# A minibinder for a mycothiol-dependent maleylpyruvate isomerase domain protein

The target is a protein containing a mycothiol-dependent maleylpyruvate isomerase metal-binding domain, and the binder is a helical minibinder of 77 residues.

Target sequence: MSDTHTATTAPAPVRSTPADTVTGMVEHVLALASTWTRWDGEPAHVDGRVYTPHKAVRRVADHLVDHLAEMEARLAGRPTQPDHWHASATTTDADRAPFTPDDLDEARSRLTRLARIWADRLDALTPLQLDDSPGEGWSFRELAGHLGESVYYADAVGDLS

Starting binder: MTYVEEFKKLKTYEEKLEFAKRVLRELEEKIEKTKDPEEKEELEEIAKSIRKIIKYSEQSGDFNIQDSFIELIEELD

Modelled complex:
Amino acid sequence: MSDTHTATTAPAPVRSTPADTVTGMVEHVLALASTWTRWDGEPAHVDGRVYTPHKAVRRVADHLVDHLAEMEARLAGRPTQPDHWHASATTTDADRAPFTPDDLDEARSRLTRLARIWADRLDALTPLQLDDSPGEGWSFRELAGHLGESVYYADAVGDLS
Amino acid sequence: MTYVEEFKKLKTYEEKLEFAKRVLRELEEKIEKTKDPEEKEELEEIAKSIRKIIKYSEQSGDFNIQDSFIELIEELD
């Protein structure tokens, strides 16, 4: 365990900026994913749902991609596209595959690059942009917090050391 | 039993979503009875946050915003 929160320098709360929240989530996910090459093929069960290493990576990446598209559309003044994902209740054959060193390498590459895009975009927003809420929708600050909770998918699989 | 204690005993997405809706309904009733403007505003911000969590959870079919939800209901306990 973690090191969930090992005592390091005495920083402010771990999520001091929206960008830090997203990059911190990806760091947490990849720390856990580094143990998933040891996965024995038995799915985890959380909240009545089935999770596996591949499913956890897929759901985290889906959230990063879908919400990036939402942010880009809003910043451009365009309507967002409906989310047609039904995927959390579904576990596919691909999700049940072993998690190999190549899979880990690909997850690291993809998630790290997405986290950098998110961090750069969030850091470029003014406070007014960060806190602007579209009706009852999420502000970008709230959206970053929501992305931070995507650790849920990785935590469902957990530390397999 | 506190809201946090009740939530932690729930086992499924459906139970958690229905619980969030119950908490919101009870909070809305409390807001209507609250006279202090500052307290009322604080409760309304919590309600707004819970409404967003419910809306997202229905759209995605996940209740993955559990830490934020627990923090919100802990303020109500």
């Amino acid at each position: 365990m973690s090191d969930t929160h090992t005592a390091t320098t005495a920083p402010a709360p771990v999520r001091s900026t929206p960008a830090d929240t997203v990059t911190g989530m990806v760091e947490h996910v990849l720390a856990l994913a580094s143990t998933w090459t040891r996965w024995d093929g038995e799915p985890a069960h959380v909240d009545g749902r089935v999770y596996t290493p591949h499913k956890a990576v897929r759901r985290v990446a889906d959230h990063l991609v879908d919400h990036l598209a939402e942010m880009e559309a809003r910043l451009a003044g365009r309507p967002t596209q409906p989310d047609h994902w039904h995927a959390s209740a579904t576990t596919t054959d691909a999700d049940r595959a072993p998690f190999t060193p190549d899979d880990l390498d690909e997850a690291r590459s993809r998630l790290t690059r997405l986290a950098r895009i998110w961090a750069d975009r969030l850091d470029a927003l003014t406070p007014l942009q960060l806190d602007d809420s579209p009706g009852e929708g999420w502000s970008f600050r709230e959206l970053a917090g929501h992305l931070g909770e995507s650790v849920y998918y990785a935590d469902a699989v957990g530390d397999l050391s | 039993m506190t809201y946090v204690e009740e939530f932690k005993k729930l086992k499924t997405y459906e139970e958690k979503l229905e619980f969030a809706k119950r908490v919101l309904r009870e909070l809305e009733e409390k807001i209507e009875k609250t006279k202090d403007p500052e307290e009322k505003e604080e409760l309304e911000e919590i309600a707004k946050s819970i409404r967003k969590i419910i809306k997202y959870s229905e759209q995605s079919g996940d209740f993955n915003i559990q830490d934020s939800f627990i923090e919100l209901i802990e303020e109500l306990d």

The site combines several kinds of chemistry. The target's helices supply the histidines H63, H67 and H146, the tyrosines Y152 and Y153, the basic R59 and the acidic E70, E142 and E149. Its strands contribute R49 and Y51, and its loops add D47, D83, W85, E136, G137 and W138. The binder meets this surface with helices 2, 3 and 4 and the loop joining the last two.

All structures and outcomes here are a model's predictions, plausible but untested by experiment. Each round makes changes to the binder and compares the result with the reference, the best design up to that point.

## Round 1: Y13R + N64F

With Y13R + N64F, the design is expected to be a much weaker binder. In the reference, Y13 on helix 2 lies against the target's R49 and shares a backbone hydrogen bond with the target's D47. The binder's N64, in the loop, rests on the target's Y152 and Y153 and hydrogen-bonds to the latter.

The variant has no reliable binding pose. An arginine beside the target's R49 could be repelled, and phenylalanine cannot make asparagine's hydrogen bond, so either change may be responsible.

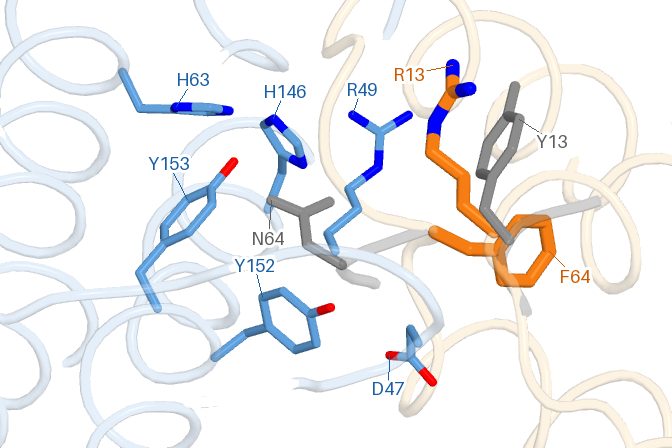
N64F and Y13R near the target's D47, R49, Y152 and Y153, with old side chains in gray, new ones in orange and target residues in blue. These views use one predicted model apiece and draw its polar contacts as dashes; the text follows the consensus of the predictions, so the two can differ.

## Round 2: Y13R + Q66F

Y13R + Q66F is also expected to give a far weaker binder, and the model cannot place it with confidence. Q66, on helix 4, normally hydrogen-bonds to the target's D47, which a phenylalanine side chain cannot do. Suspicion falls on Y13R, shared with the previous round, although each partner change removes a polar group of its own.

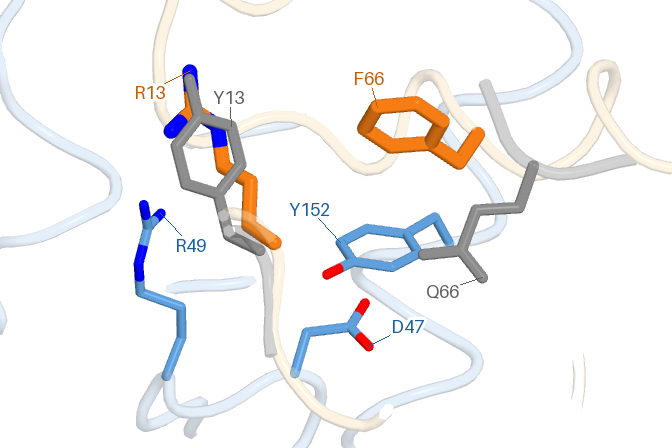
Q66F and Y13R laid onto the reference pose, with the target's D47, R49 and Y152.

## Round 3: D62T + F63L

The pair D62T + F63L yields what is expected to be a much weaker binder. In the reference loop, D62 forms salt bridges with the target's R49 and R59, and both packs against and hydrogen-bonds to the target's Y153. The binder's F63 only grazes the target's D47 and Y152.

No dependable pose emerges. Removing the negative charge between the target's arginines is a likely cause, but the smaller side chain at position 63 may matter too.

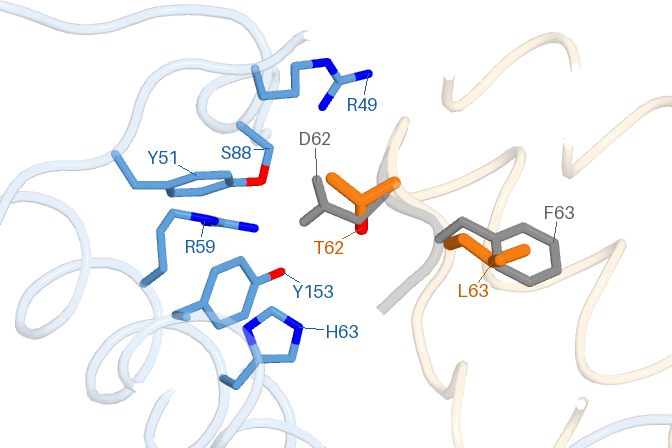
D62T and F63L superimposed on the reference pose, near the target's R49, Y51, R59 and Y153.

## Round 4: Q59R

Q59R is expected to make a stronger binder. The glutamine, on helix 3, has no lasting contact with the target, whereas arginine forms salt bridges with the target's E70 and D83. Its long, positively charged side chain appears well matched to an acidic patch that was going unused. The binder's K52 stops packing on the target's E142 but keeps its salt bridge there. This design becomes the reference.

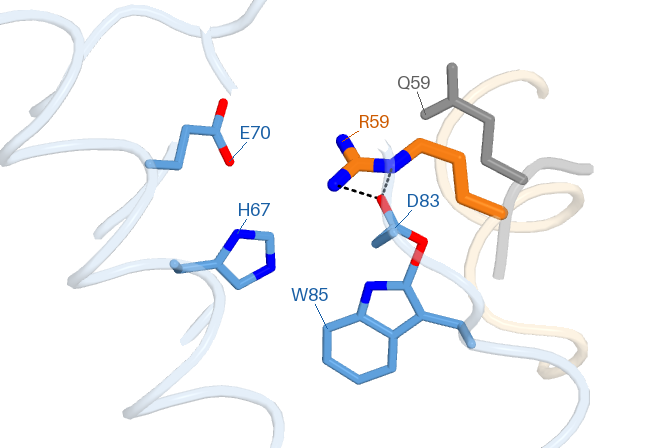
Q59R with the target's H67, E70, D83 and W85.

## Round 5: Y56Q + N64S

A stronger binder is expected from Y56Q + N64S. Y56, on helix 3, hydrogen-bonds to the target's H63 and H146 and packs against its H67, W138 and H146. Glutamine retains only the packing on H146. In the binder's loop, S64 still rests on the target's Y152 and Y153 but lacks asparagine's hydrogen bonds to the target's H63 and Y153. The binder's D62 also loses its salt bridge to the target's R49 and a hydrogen bond to the target's Y51.

These losses do not explain the gain. Smaller side chains may let the surfaces settle together with less strain, though neither change can be credited separately. Both are carried into the new reference.

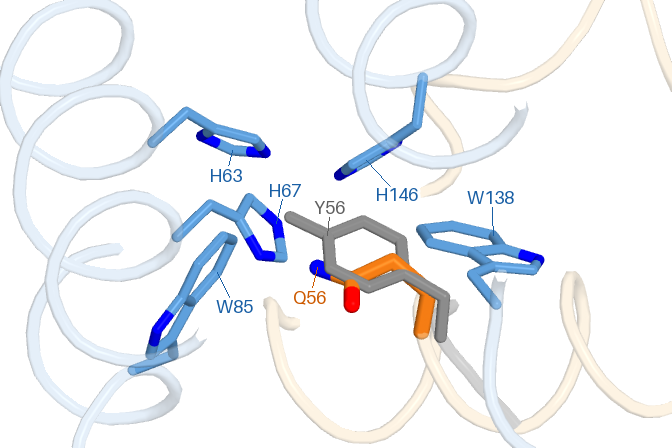
Y56Q among the target's H63, H67, W85, W138 and H146.

## Round 6: Q56Y + S64F

After Q56Y + S64F, the design is expected to be a weaker binder. The restored tyrosine packs on the target's H67 and W138 in place of H146. The binder's F64 spreads over the target's H63, H146, E149, S150, Y152 and Y153, and D62 regains its links to the target's R49 and Y51. Meanwhile the binder's D67 loses its backbone hydrogen bond to the target's E149 and moves away from that like charge.

Broader contact does not pay here, perhaps because the rings displace the start of helix 4. The reference keeps Q56 and S64.

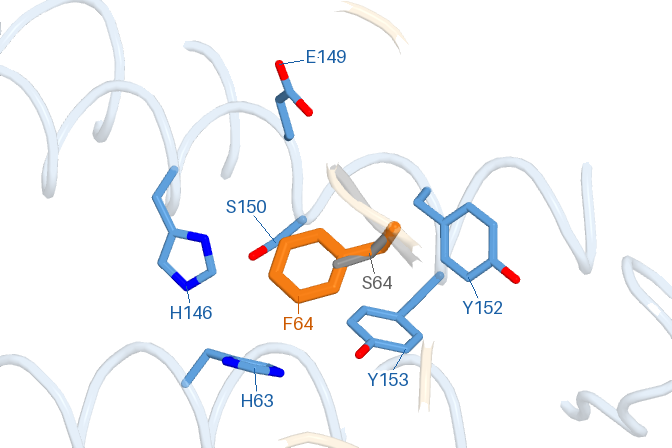
S64F beside the target's H63, H146, E149, S150, Y152 and Y153.

## Round 7: S60N + Q66P

S60N + Q66P is expected to be a far weaker binder and has no trustworthy pose. In the reference, the backbone of S60, at the end of helix 3, hydrogen-bonds to the target's R59, while Q66 bonds to the target's D47. Proline removes the glutamine's amide and constrains the backbone, and asparagine needs more room than serine. Either could unsettle the loop between them.

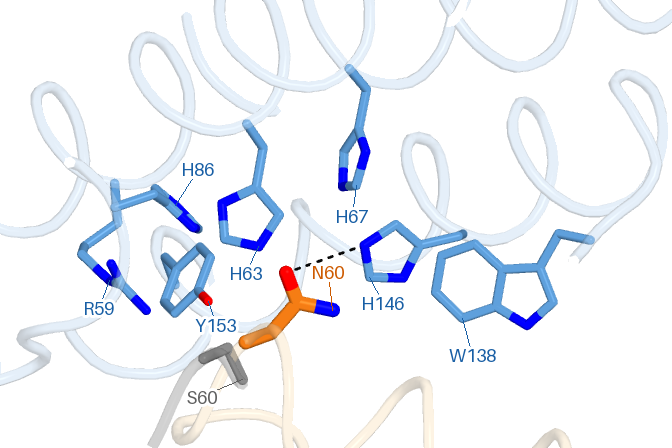
S60N near the target's R59, H63, H67, W138, H146 and Y153.

## Round 8: K11Q + S64I

The changes K11Q + S64I produce what is expected to be a weaker binder. K11, in the loop before helix 2, only brushes the target's D47 and G48, while Q11 makes a backbone hydrogen bond with G48. The binder's I64 adds the target's H146 to the tyrosines that serine touches. Elsewhere, Q56 gains a hydrogen bond to the target's H67, and D62 engages the target's R49 and S88.

As in round 6, the binder's D67 parts from the target's E149. The recurrence suggests that bulk at position 64 shifts this region, though neither round isolates it.

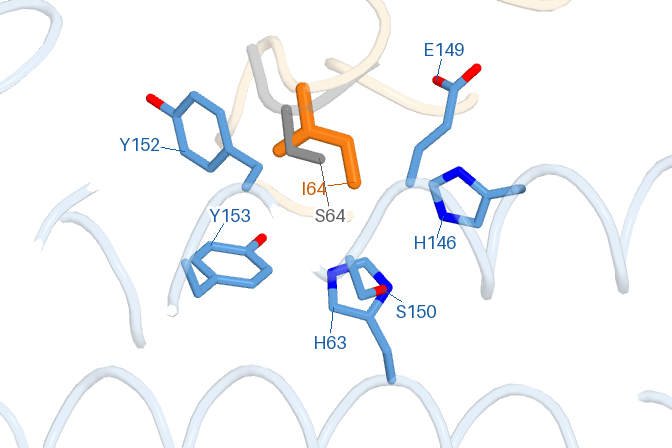
S64I with the target's H63, H146, E149, S150, Y152 and Y153.

## Round 9: T12D + D62L

A much weaker binder is expected with T12D + D62L, for which the model finds no convincing pose. Leucine can reproduce neither D62's salt bridge to the target's R59 nor its hydrogen bond to the target's Y153. The binder's T12 lies in a loop at the fringe of the target's D47 and G48, where an aspartate might be repelled. Together with round 3, this points to a need for the acid at position 62, without proving it.

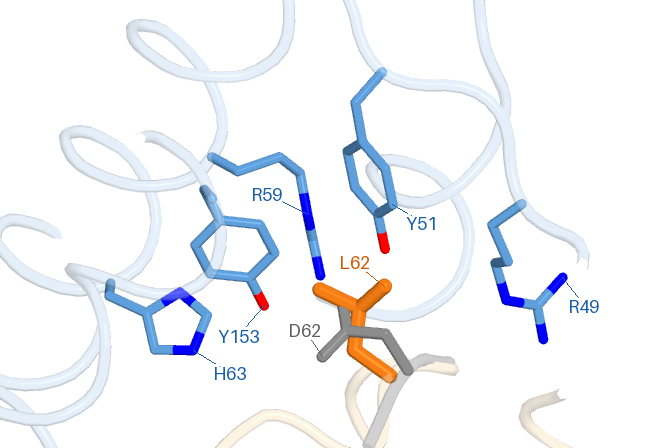
D62L placed on the reference pose, with the target's R49, Y51, R59, H63 and Y153.

## Round 10: D67P

With D67P, the design is expected to be about as strong a binder as before. D67, early in helix 4, makes a backbone hydrogen bond to the target's E149 but also holds a negative charge near it. Proline gives up both and simply packs on E149, while the binder's I65 loses its packing there. Relief from repulsion may roughly offset the lost contacts. The reference stays as it is.

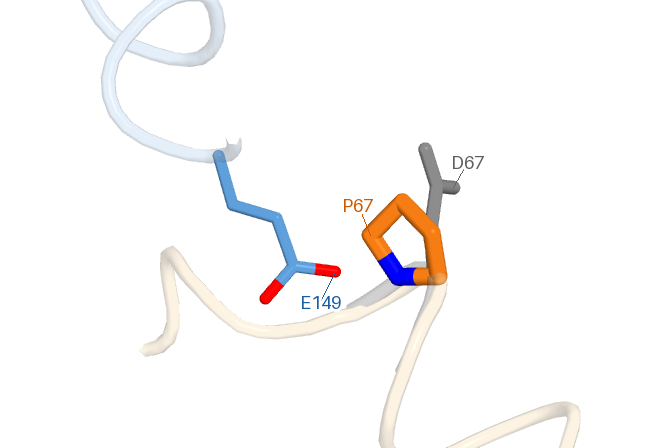
D67P next to the target's E149.

## Round 11: K16D + I65M

K16D + I65M is expected to leave a weaker binder. On helix 2, K16 packs against the target's D47 and forms a salt bridge with it, whereas aspartate sets like charges side by side. In the binder's loop, M65 keeps isoleucine's packing on the target's W138 and H146 but not on E149. Q66 trades its hydrogen bond to the target's D47 for contact with the target's Y152. The charge reversal is the more obvious liability, though methionine may contribute.

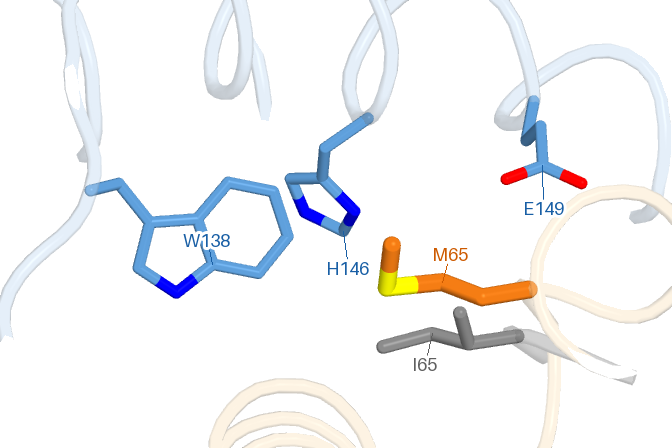
I65M against the target's W138, H146 and E149.

## Round 12: I65Q + D67P

Combining I65Q + D67P gives what is expected to be a stronger binder. Glutamine preserves isoleucine's packing on the target's W138, H146 and E149 and adds a hydrogen bond to H146. The binder's P67 scarcely meets the target's E149, and D62 recovers its salt bridge to the target's R49 and its hydrogen bond to the target's Y51.

Because D67P alone made little difference, the gain probably comes from Q65, possibly in cooperation with the proline. An amide on a flexible stem suits a spot that offers both ring surfaces and a polar partner. The reference now includes both changes.

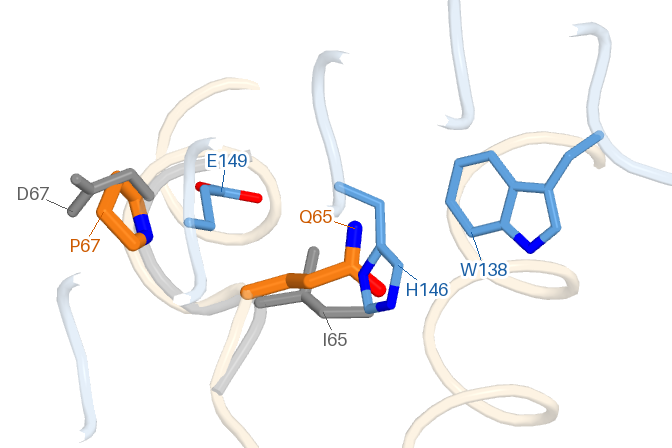
I65Q and D67P with the target's W138, H146 and E149.

## Round 13: F63A

The single change F63A is expected to make a much weaker binder. F63 has only glancing contact with the target's D47 and Y152, and alanine actually packs on D47. The neighbouring D62, however, loses its bonds to the target's R49 and Y51 and leans on the target's Y152, while the binder's E14 pairs with R49 instead.

Those D62 bonds were also lost in round 5, so their absence cannot be the whole explanation. The phenyl ring may support the shape of the binder's own loop, a role that direct contacts would not reveal.

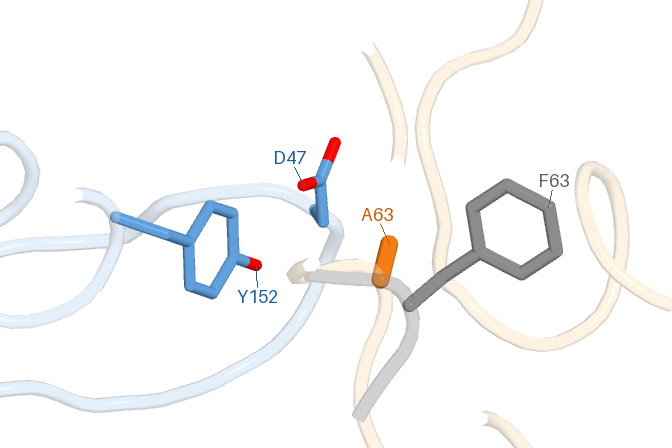
F63A near the target's D47 and Y152.

## Round 14: F63V + P67V

With F63V + P67V, a weaker binder is expected. The binder's V67, like proline, hardly reaches the target's E149. V63 packs on the target's D47 as alanine did, and D62 again lets go of the target's R49 and Y51. Q65 also loses its hydrogen bond to the target's H146. The pattern fits a loop that shifts without its ring, although P67V may play a part.

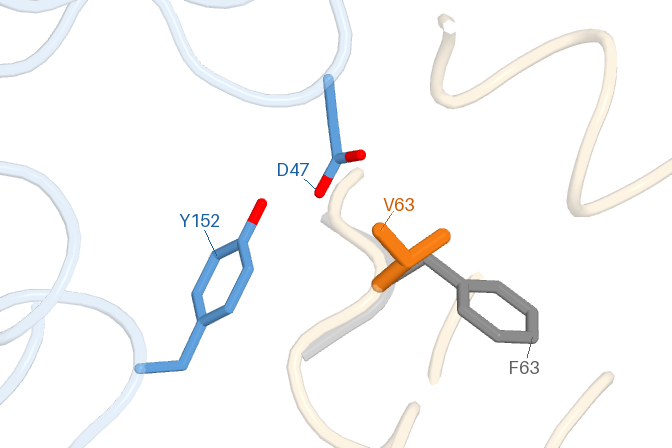
F63V beside the target's D47 and Y152.

## Round 15: K52A + S60M

K52A + S60M is likewise expected to be a weaker binder. K52, on helix 3, hydrogen-bonds to the backbone of the target's G137, forms a salt bridge with its E142 and packs on its W138. Alanine keeps only the packing. The binder's M60 retains serine's contacts with the target's R59 and W85 and also reaches the target's H63, while D62 loses its salt bridge to the target's R49. Losing the lysine's charged tip is a plausible cause, but crowding by methionine cannot be excluded.

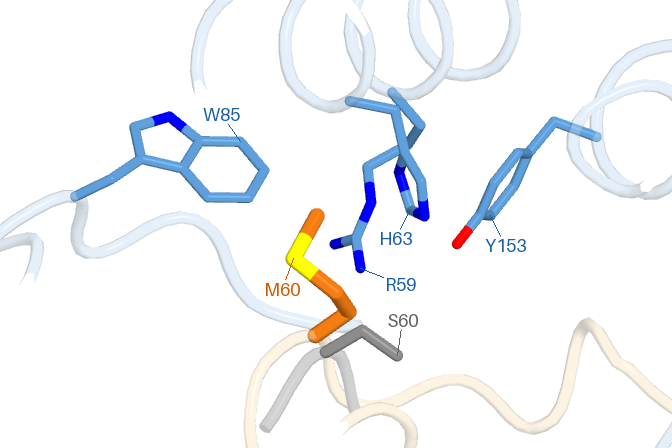
S60M with the target's R59, H63, W85 and Y153.

## Round 16: R59D

R59D turns the reference into what is expected to be a far weaker binder, with no secure pose. The binder's arginine pairs with the target's E70 and D83, and aspartate presents a short, negative side chain to the same acids. Read with round 4, this suggests that charge governs the position: positive is favored over neutral, and negative is poorly tolerated.

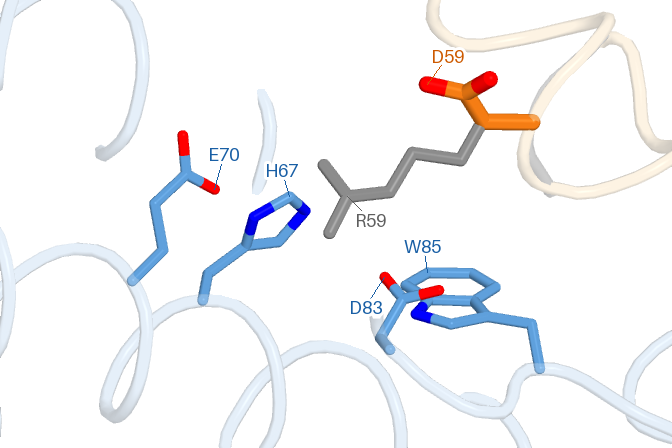
R59D overlaid on the reference pose, with the target's H67, E70, D83 and W85.

## Round 17: K11E + F63I

For K11E + F63I, the expectation is a much weaker binder. The binder's E11 stays at the margin of the target's D47 and G48, as lysine does. I63 packs on the target's D47, D62 loses the target's R49 and Y51, and the binder's E14 takes up R49. The resemblance to F63A suggests that even a large aliphatic group cannot replace the ring, though the added acid near D47 may also cost something.

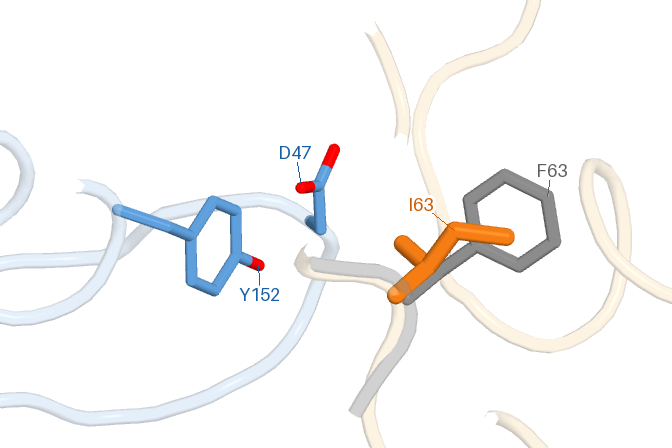
F63I close to the target's D47 and Y152.

## Round 18: Y13R + K52R

The design carrying Y13R + K52R is expected to be a far weaker binder and cannot be positioned reliably. Arginine at position 52 conserves the charge, but its broader tip may not fit where lysine meets the target's G137, W138 and E142. Y13R again replaces the ring lying on the target's R49 with a like charge. Every variant containing it has lost its pose, which makes it the likelier cause, although it never appears alone.

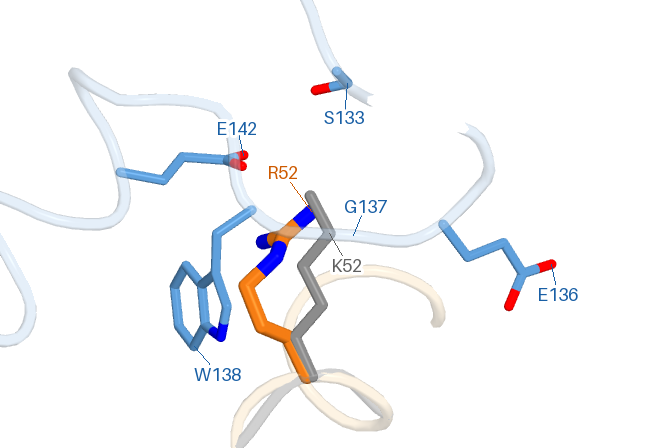
K52R laid onto the reference pose, with the target's S133, E136, G137, W138 and E142.

## The final design

The best design overall is that of round 12, which differs from the start by Y56Q + Q59R + N64S + I65Q + D67P.

Final binder: MTYVEEFKKLKTYEEKLEFAKRVLRELEEKIEKTKDPEEKEELEEIAKSIRKIIKQSERSGDFSQQPSFIELIEELD

It is expected to be a much stronger binder than the starting design, and its interface is modelled with confidence. In this complex, the binder's Q56 packs on the target's W138 and H146 and hydrogen-bonds to H146. The unchanged R51 of the binder forms a salt bridge with the target's E136, and the binder's S68 hydrogen-bonds to the target's E149.

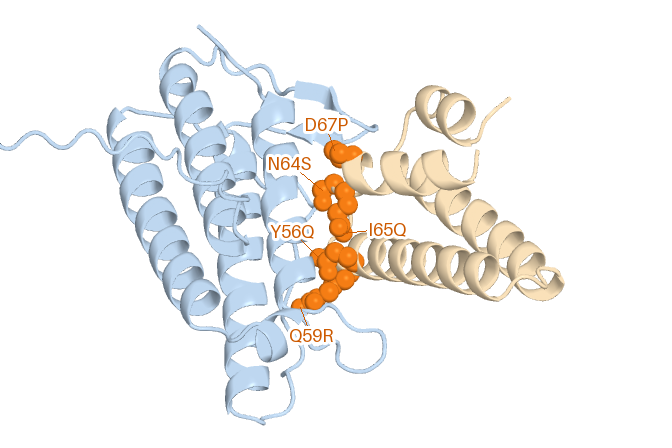
The whole final complex, with the target in pale blue, the binder in pale orange and side chains that differ from the start as orange spheres.

## What this target wants from a binder

The predictions favor complementary charges across the site. The clearest case is arginine at binder position 59, facing the target's E70 and D83. They also support, through paired changes only, lysine at 16 for the target's D47, lysine at 52 for its G137 and E142, and aspartate at 62 for its R49 and R59.

Around the target's histidines and aromatic rings, the predictions prefer modest polar side chains: glutamine at binder positions 56 and 65, and serine at 60 and 64. Glutamine at 66 supplies a hydrogen bond to the target's D47, while position 67 accepts either aspartate or proline. Aromatic residues are favored at 13, against the target's R49, and at 63, where phenylalanine seems to support the binder's loop despite touching little of the target.

The changes to avoid, on these predictions, are acids at binder positions 16 and 59, arginine at 13, loss of the charge at 52 or 62, and loss of the ring at 63. Large hydrophobic groups at 64 are also disfavored, even though they touch more of the target.